Side-chain substitutions in a minibinder directed at a DUF3168 domain-containing protein

The target was a DUF3168 domain-containing protein from Alphaproteobacteria, represented by the sequence: MSAQVALRAALVKALRADADLTALTGGERVHDGAPRGGAHPFIELGPIVSRPLLSRAEEGEEHEAEILVHSRKEARGEVAALMAAAREAVLAGAGGFLDGHVLVNAGTLDERSERLADGRTWRGRLRLRLVSEPAD

The starting design was a 79-residue minibinder with the sequence: PNRAVITVDGQEWVVYAYVRRGRVVYIVGLPEQMNVPPAVQRLIERSDVEPIDEELVRRIVREALEERPDARFVRFRVD

A model of the two together, with the target as the first chain:
Amino acid sequence: MSAQVALRAALVKALRADADLTALTGGERVHDGAPRGGAHPFIELGPIVSRPLLSRAEEGEEHEAEILVHSRKEARGEVAALMAAAREAVLAGAGGFLDGHVLVNAGTLDERSERLADGRTWRGRLRLRLVSEPAD
Amino acid sequence: PNRAVITVDGQEWVVYAYVRRGRVVYIVGLPEQMNVPPAVQRLIERSDVEPIDEELVRRIVREALEERPDARFVRFRVD
Repeated sequence: MSAQVALRAALVKALRADADLTALTGGERVHDGAPRGGAHPFIELGPIVSRPLLSRAEEGEEHEAEILVHSRKEARGEVAALMAAAREAVLAGAGGFLDGHVLVNAGTLDERSERLADGRTWRGRLRLRLVSEPAD
Repeated sequence: PNRAVITVDGQEWVVYAYVRRGRVVYIVGLPEQMNVPPAVQRLIERSDVEPIDEELVRRIVREALEERPDARFVRFRVD
């Protein structure tokens, strides 16, 4: 299994398994890709971009992953809480990477939120940098 | 333990060392970017390695920043 496929599965699993995140969304609200007409709030796993580690690395890949959270509250409080919970869920689950690969580090690249063009939805974008290597 | 903090051009970097496949590996990152999974933490704690070569780490970090000025993490094998 490729590192990116394994990482995508592990991220979805970590997000779905997190009790704090589930409490904030009120249900099964983690999607791999944008849901059509899904209930709010919800979380989706966005693009993952993977590349070999910098030139001194002998093995492994670095990945930039997006996690998108959506809220229809008037204020930013809910989308901010969702981003924080999603970050914690992924960081807490970093050791759950199984099928042929191991995560060796995870970090946050940036976080931002914006009101979408529909005027009703706050979208939070959490971008993470994850480093994997082949399992022994 | 196999840990150090070094400064490169006014920026602190955290360094960990561990043994994998019979080779010493350094992972080096900005403090806020270092979240090492438990399995790797155990490797760091159990590895019997020489003290971290801080001058080597500084050199490698500088090379990484020349290649990618926004670099936040570097992994390399110590030969």

The site on the target combined a largely uncharged strand, running from L103 to L109, with neighbouring strands bearing E62, R129, V131 and E133, and a loop from L53 to G60. Target residues E58, E59, E133 and D136 gave one side of it an acidic character. In the starting design, the binder loop from Q33 to P37 lay along the uncharged strand, the binder's fourth strand reached from target V131 to the target loop, and several binder arginines faced the acidic residues.

All structures and binding outcomes described here were computed, and none was measured. Each mutant was made from, and compared with, the best design up to that point, termed the incumbent.

The P37A substitution replaced a binder loop proline that rested against target G95, L103 and V104. The prediction was that this mutant should bind more avidly than the starting design, and it became the incumbent. A37 remained against L103 and V104 and formed a main-chain hydrogen bond with V104, while the backbone of binder V36 gained one to target N105. Proline lacks an amide hydrogen, so alanine probably helped by letting the loop pair more fully with the target strand.

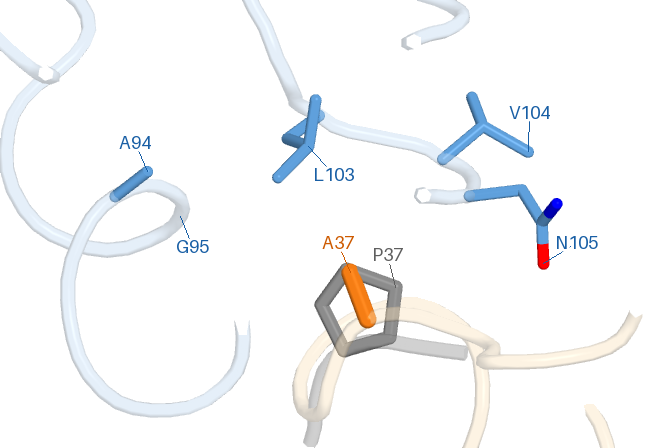
P37A beside target G95, L103, V104 and N105, with the old side chain in gray, the new one in orange and target residues in blue. Each close-up shows one of several predicted models, with close polar atoms joined by dashes; the text goes by what most predictions agree on, which may be fewer bonds.

V40L enlarged a valine in the binder's first helix that lay against target V104. Computed against the incumbent, the outcome was strongly negative for binding, and the substitution was discarded. The mutant could not be placed reliably on the target. The space next to V104 may have been too shallow for the longer leucine.

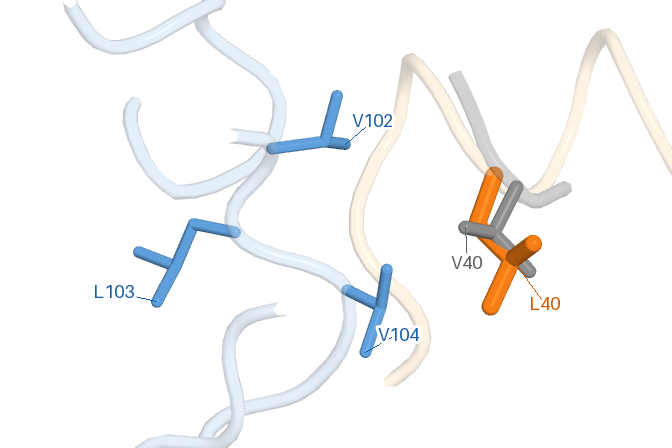
V40L with target V102, L103 and V104.

V40A shortened the same valine facing target V104. According to the prediction, this variant bound about as well as the incumbent, which was retained. Alanine still reached V104. Taken with the leucine result, this suggested that the position tolerated a loss of bulk much more readily than a gain.

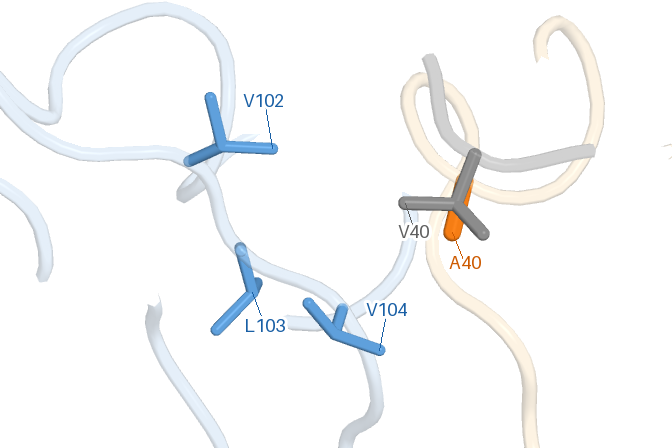
V40A with target V102, L103 and V104.

F73S removed a ring in the binder's fourth strand that contacted target N105, R129 and V131. Bearing serine there, the binder was predicted to bind less strongly, and phenylalanine was kept. No dependable model of the complex emerged. A small polar side chain presumably could not cover V131 and the aliphatic part of R129 as the ring had.

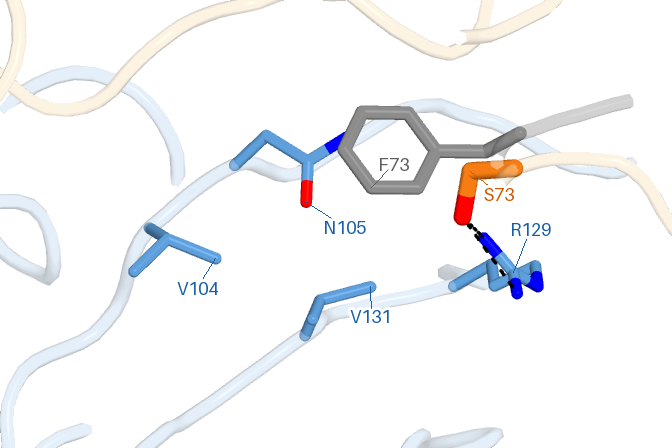
F73S among target V104, N105, R129 and V131.

R20E reversed the charge of an arginine in the binder's second strand, which formed salt bridges with target E133 and D136 and a hydrogen bond to the backbone of P134. The modelled complex was likely looser than that of the incumbent, and the mutant was set aside. E20 lost these interactions and brought its negative charge close to E133. Binder R77 gained a salt bridge with E133, but this apparently did not make up for placing an acid against an acidic surface.

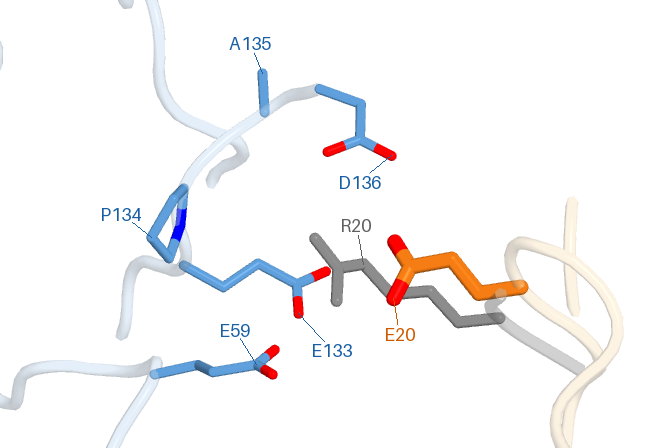
R20E near target E59, E133, P134 and D136.

R68K altered a binder loop arginine that formed a salt bridge with target E62 and lay against L54 and the similarly charged R51. Were the binder to take on this substitution, the expected result would be little or no change in binding, so the incumbent stood. Lysine preserved the salt bridge and the L54 contact and remained near R51. Either long, positively charged side chain seemed adequate.

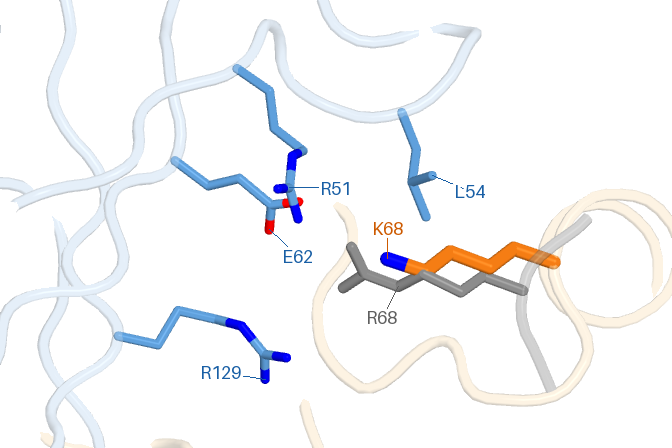
R68K with target R51, L54, E62 and R129.

Y18I replaced a tyrosine in the binder's second strand that only grazed target V104 and E133. The calculation indicated that this mutant should bind far less avidly than the incumbent, and it was not carried forward. Its position on the target was left uncertain. The tyrosine's slight contacts did not explain so large an effect, although the ring may have supported the binder's own structure beneath the interface.

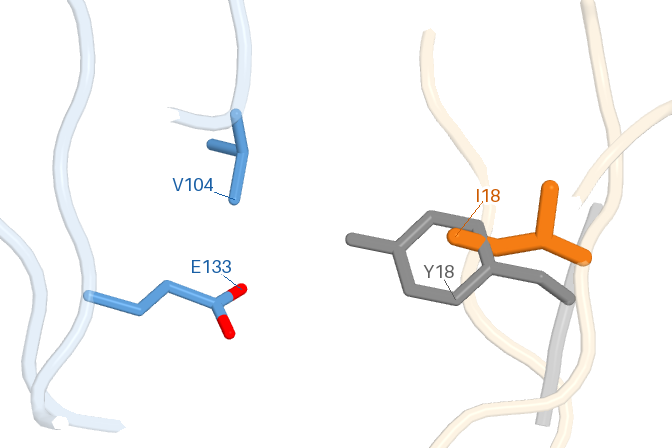
Y18I with target V104 and E133.

R72K exchanged a binder loop arginine that made marginal contact with target L109. Relative to the incumbent, the computed outcome was essentially flat, and the substitution was not adopted. Lysine brushed L109 just as lightly, which suggested that neither basic side chain contributed much there.

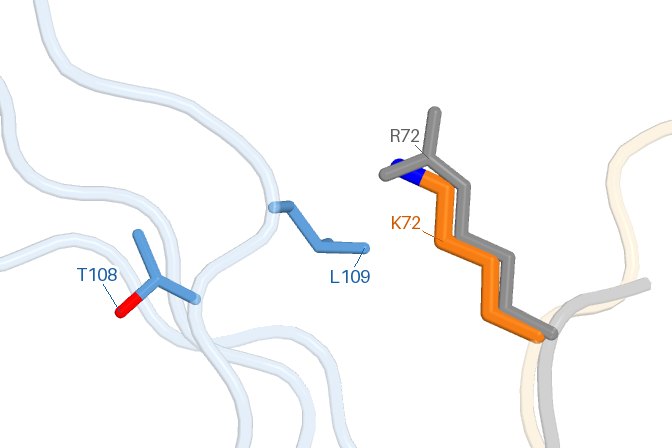
R72K near target T108 and L109.

Y18V put valine in place of the binder tyrosine at the fringe of target V104 and E133. According to the prediction, the variant bound far worse than the incumbent, and tyrosine stayed. As with isoleucine, no trustworthy arrangement of the complex was obtained. Both replacements generally suit strands, so the likelier cause was the loss of something particular to tyrosine, such as its ring or hydroxyl.

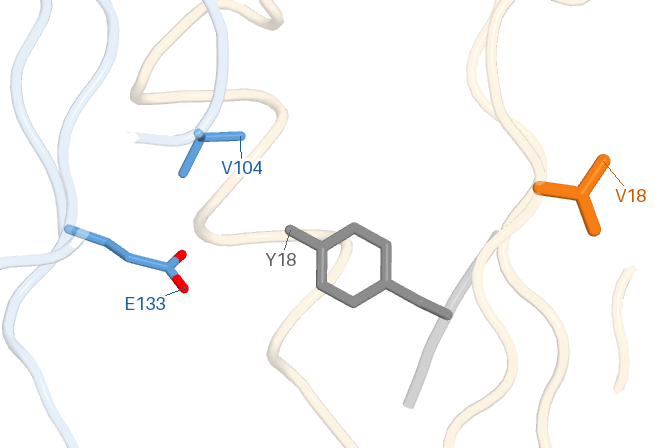
Y18V laid onto the earlier design's pose, with target V104 and E133.

F73P introduced proline where the binder's phenylalanine met target N105, R129 and V131. With this substitution the binder was expected to bind much less strongly, and the incumbent was unchanged. The bound orientation could not be established. Like serine, proline removed the aromatic surface, and its constrained backbone may also have distorted the fourth strand, which would account for the heavier penalty.

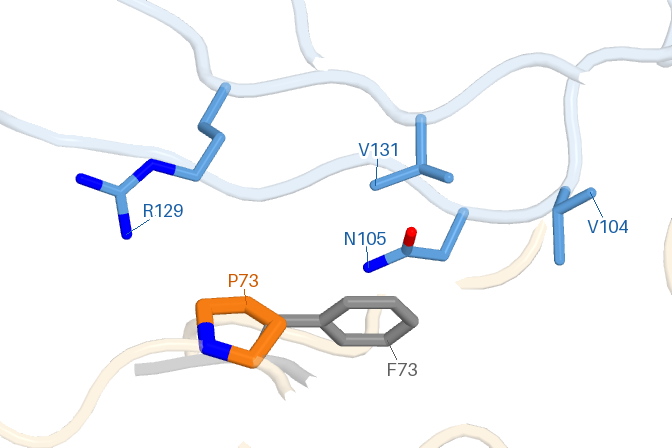
F73P among target V104, N105, R129 and V131.

R72W placed tryptophan at the binder loop position where arginine skimmed target L109. The predicted complex was likely much tighter, and this mutant, which also carried P37A, became the incumbent. W72 lay against target E62, R129 and V131 and formed a hydrogen bond with E62. Elsewhere, binder Q33 lost its hydrogen bond to the target T108 backbone, binder N35 left target L91, and binder R59 no longer sat near the like charge of target R56. The indole, a broad surface with a hydrogen-bond donor, appeared to fill a patch that neither arginine nor lysine had engaged from this position.

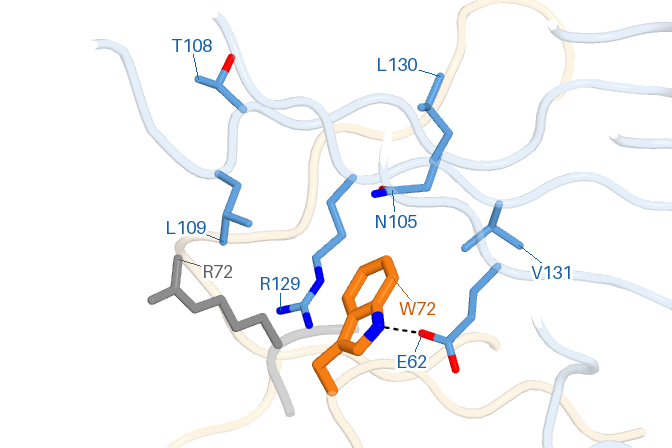
R72W with target E62, L109, R129 and V131.

W72Y substituted a smaller aromatic residue for the tryptophan now lying across target E62, R129 and V131. Were the binder to adopt it, the predicted result would be weaker binding, so tryptophan was retained. Tyrosine kept a hydrogen bond to E62 and contact with R129, but no longer covered V131. Other contacts shifted in both directions, with binder R21 gaining a salt bridge to target E59 and binder D70 losing one to target R51. The hydrogen bond alone thus seemed insufficient without the breadth of the indole.

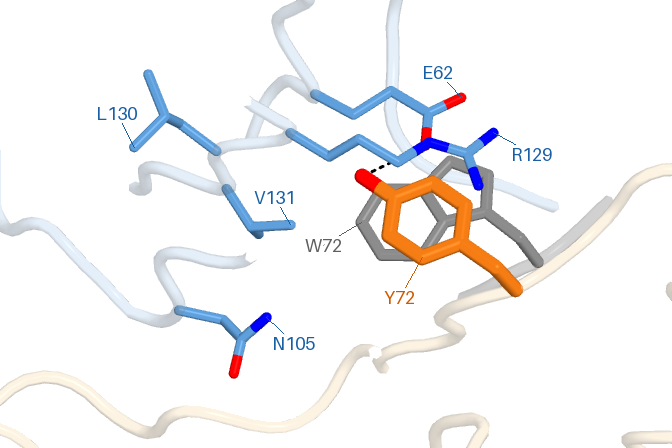
W72Y with target E62, N105, R129 and V131.

V36P changed a binder loop valine that was only loosely in touch with target V104 and N105. The modelling indicated that this mutant should bind more avidly, and it became the incumbent, with A37 and W72 carried along. Proline touched the same residues just as lightly. Binder Q33 gained a hydrogen bond to target R129 and binder I60 met target R56, while binder R20 lost its bond to the target P134 backbone. The proline's own contacts did not explain the gain, but it may have stiffened the loop in a shape suited to the target strand.

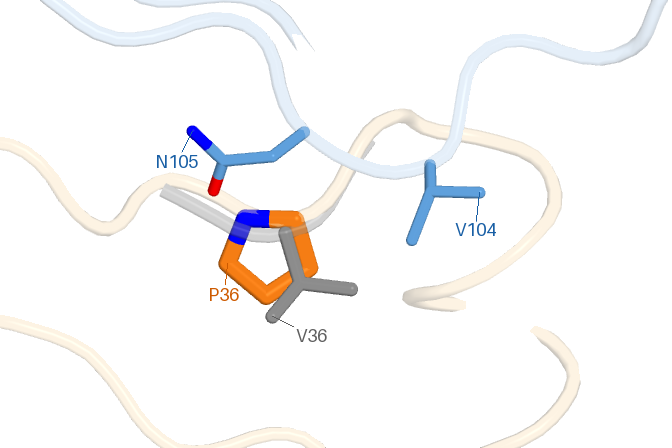
V36P beside target V104 and N105.

D70W replaced a binder loop aspartate that formed a salt bridge with target R51. Computed against the incumbent, the outcome was negative for binding, and aspartate was kept. Tryptophan made only glancing contact with R51. Binder R68 also lost its packing against R51, and hydrogen bonds from binder Q33 to target R129 and from binder R75 to target L54 disappeared. The substitution seemed to give up a charge pair without finding a surface for the large ring.

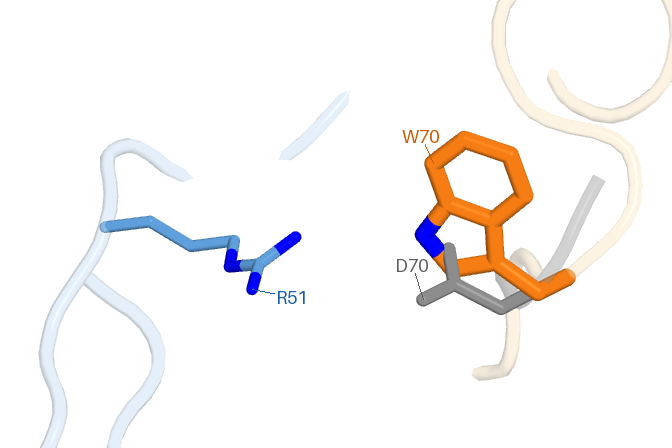
D70W beside target R51.

N35Y altered a binder loop asparagine that was hydrogen-bonded through its backbone to target N105 and A106, and through its side chain to the A106 backbone. Bearing tyrosine, the binder was predicted to bind less strongly, and the mutant was dropped. The main-chain bonds survived and the ring lay against target G107, but the side-chain bond was lost, as were the contacts of binder Q33 with target R129. The short amide probably matched the exposed target backbone better than a bulky ring could.

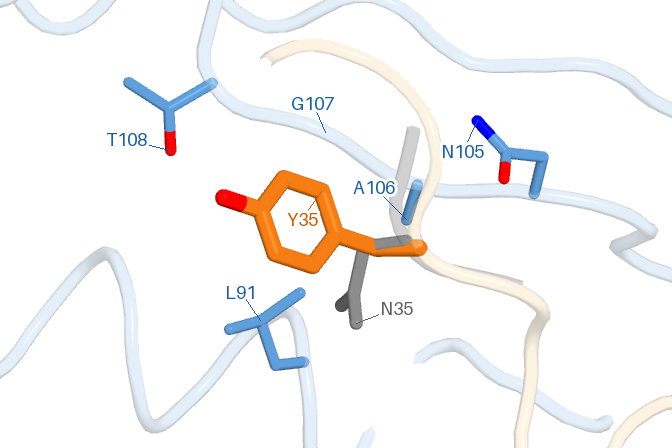
N35Y with target L91, N105, A106 and G107.

R77I removed the charge from a residue in the binder's fourth strand that touched target A57 and formed a salt bridge with E58. The modelled complex was likely about as tight as that of the incumbent, which remained in place. Isoleucine kept the A57 contact without the salt bridge. That charge pair may have been worth little, as is common where water competes for charged groups.

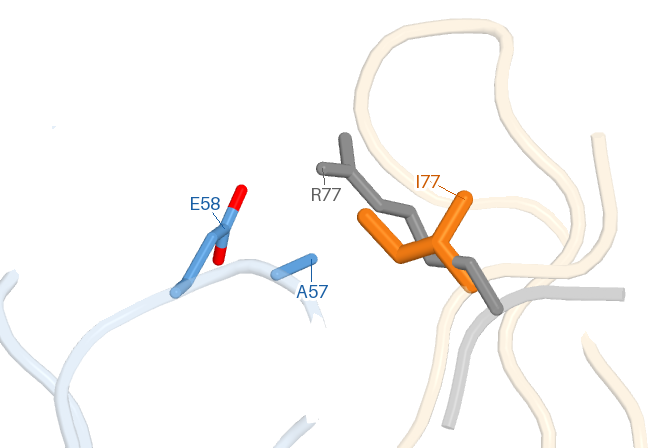
R77I beside target A57 and E58.

W72P put proline in place of the binder tryptophan that contacted target E62, R129 and V131. Were the binder to take on this substitution, the expected result would be a large loss of binding, and it was rejected. Proline retained contact only with R129. Binder Q33 drew away from target L109 and R129, and binder R20 and R21 rearranged their polar contacts. Losing both the aromatic surface and the bond to E62, perhaps with added strain in the loop, plausibly made this more costly than tyrosine.

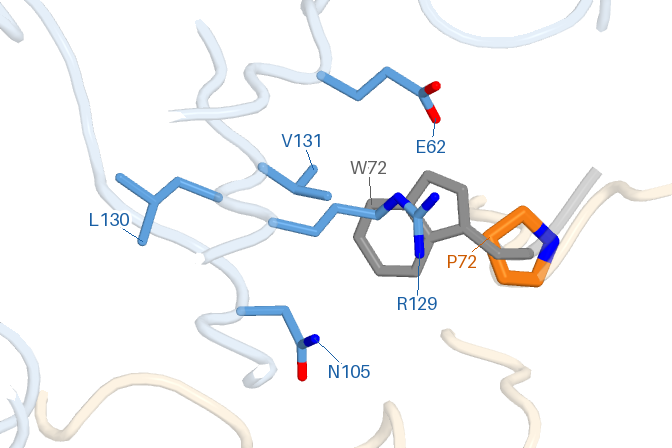
W72P with target E62, N105, R129 and V131.

The best design overall carried V36P, P37A and R72W. Its interface was modelled with confidence, and it was predicted to bind far better than the starting design. Its sequence was: PNRAVITVDGQEWVVYAYVRRGRVVYIVGLPEQMNPAPAVQRLIERSDVEPIDEELVRRIVREALEERPDAWFVRFRVD

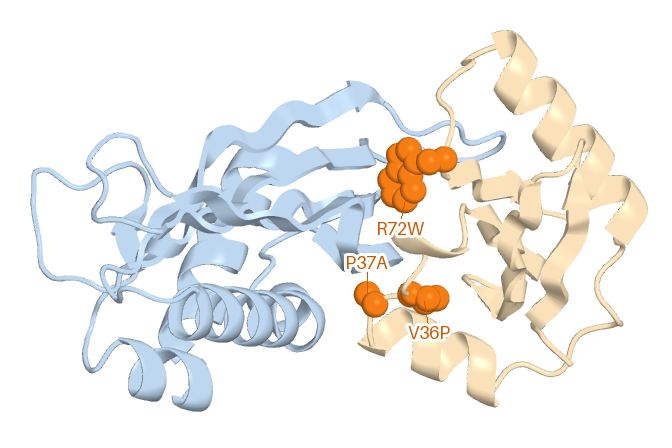
The whole final complex, with the target in pale blue, the binder in pale orange and the side chains that differ from the start as orange spheres.

Taken together, the predictions favoured a binder that covered the surface around target V131 with aromatic side chains. Tryptophan at binder position 72, which also hydrogen-bonded to target E62, gave the largest gain and was preferred to tyrosine, arginine and proline, while lysine behaved like arginine. Phenylalanine was preferred at 73. Along target V104 to A106, the predictions favoured a binder loop able to pair with the target backbone, with asparagine at 35, proline at 36 and alanine, with its free amide hydrogen, at 37. The value of proline therefore depended closely on its position.

Around this core, the predictions favoured a small side chain such as valine or alanine at binder position 40, and tyrosine at 18 despite its slight contact with the target. They also favoured complementary charges, with binder R20 facing target E133 and binder D70 facing target R51, whereas binder position 68 accepted lysine and 77 accepted isoleucine. The changes to avoid, on this computed evidence, were added bulk at 40, large rings at 35 or 70, an acid at 20, branched aliphatic residues at 18, and loss of the aromatic rings at 72 and 73, especially to proline.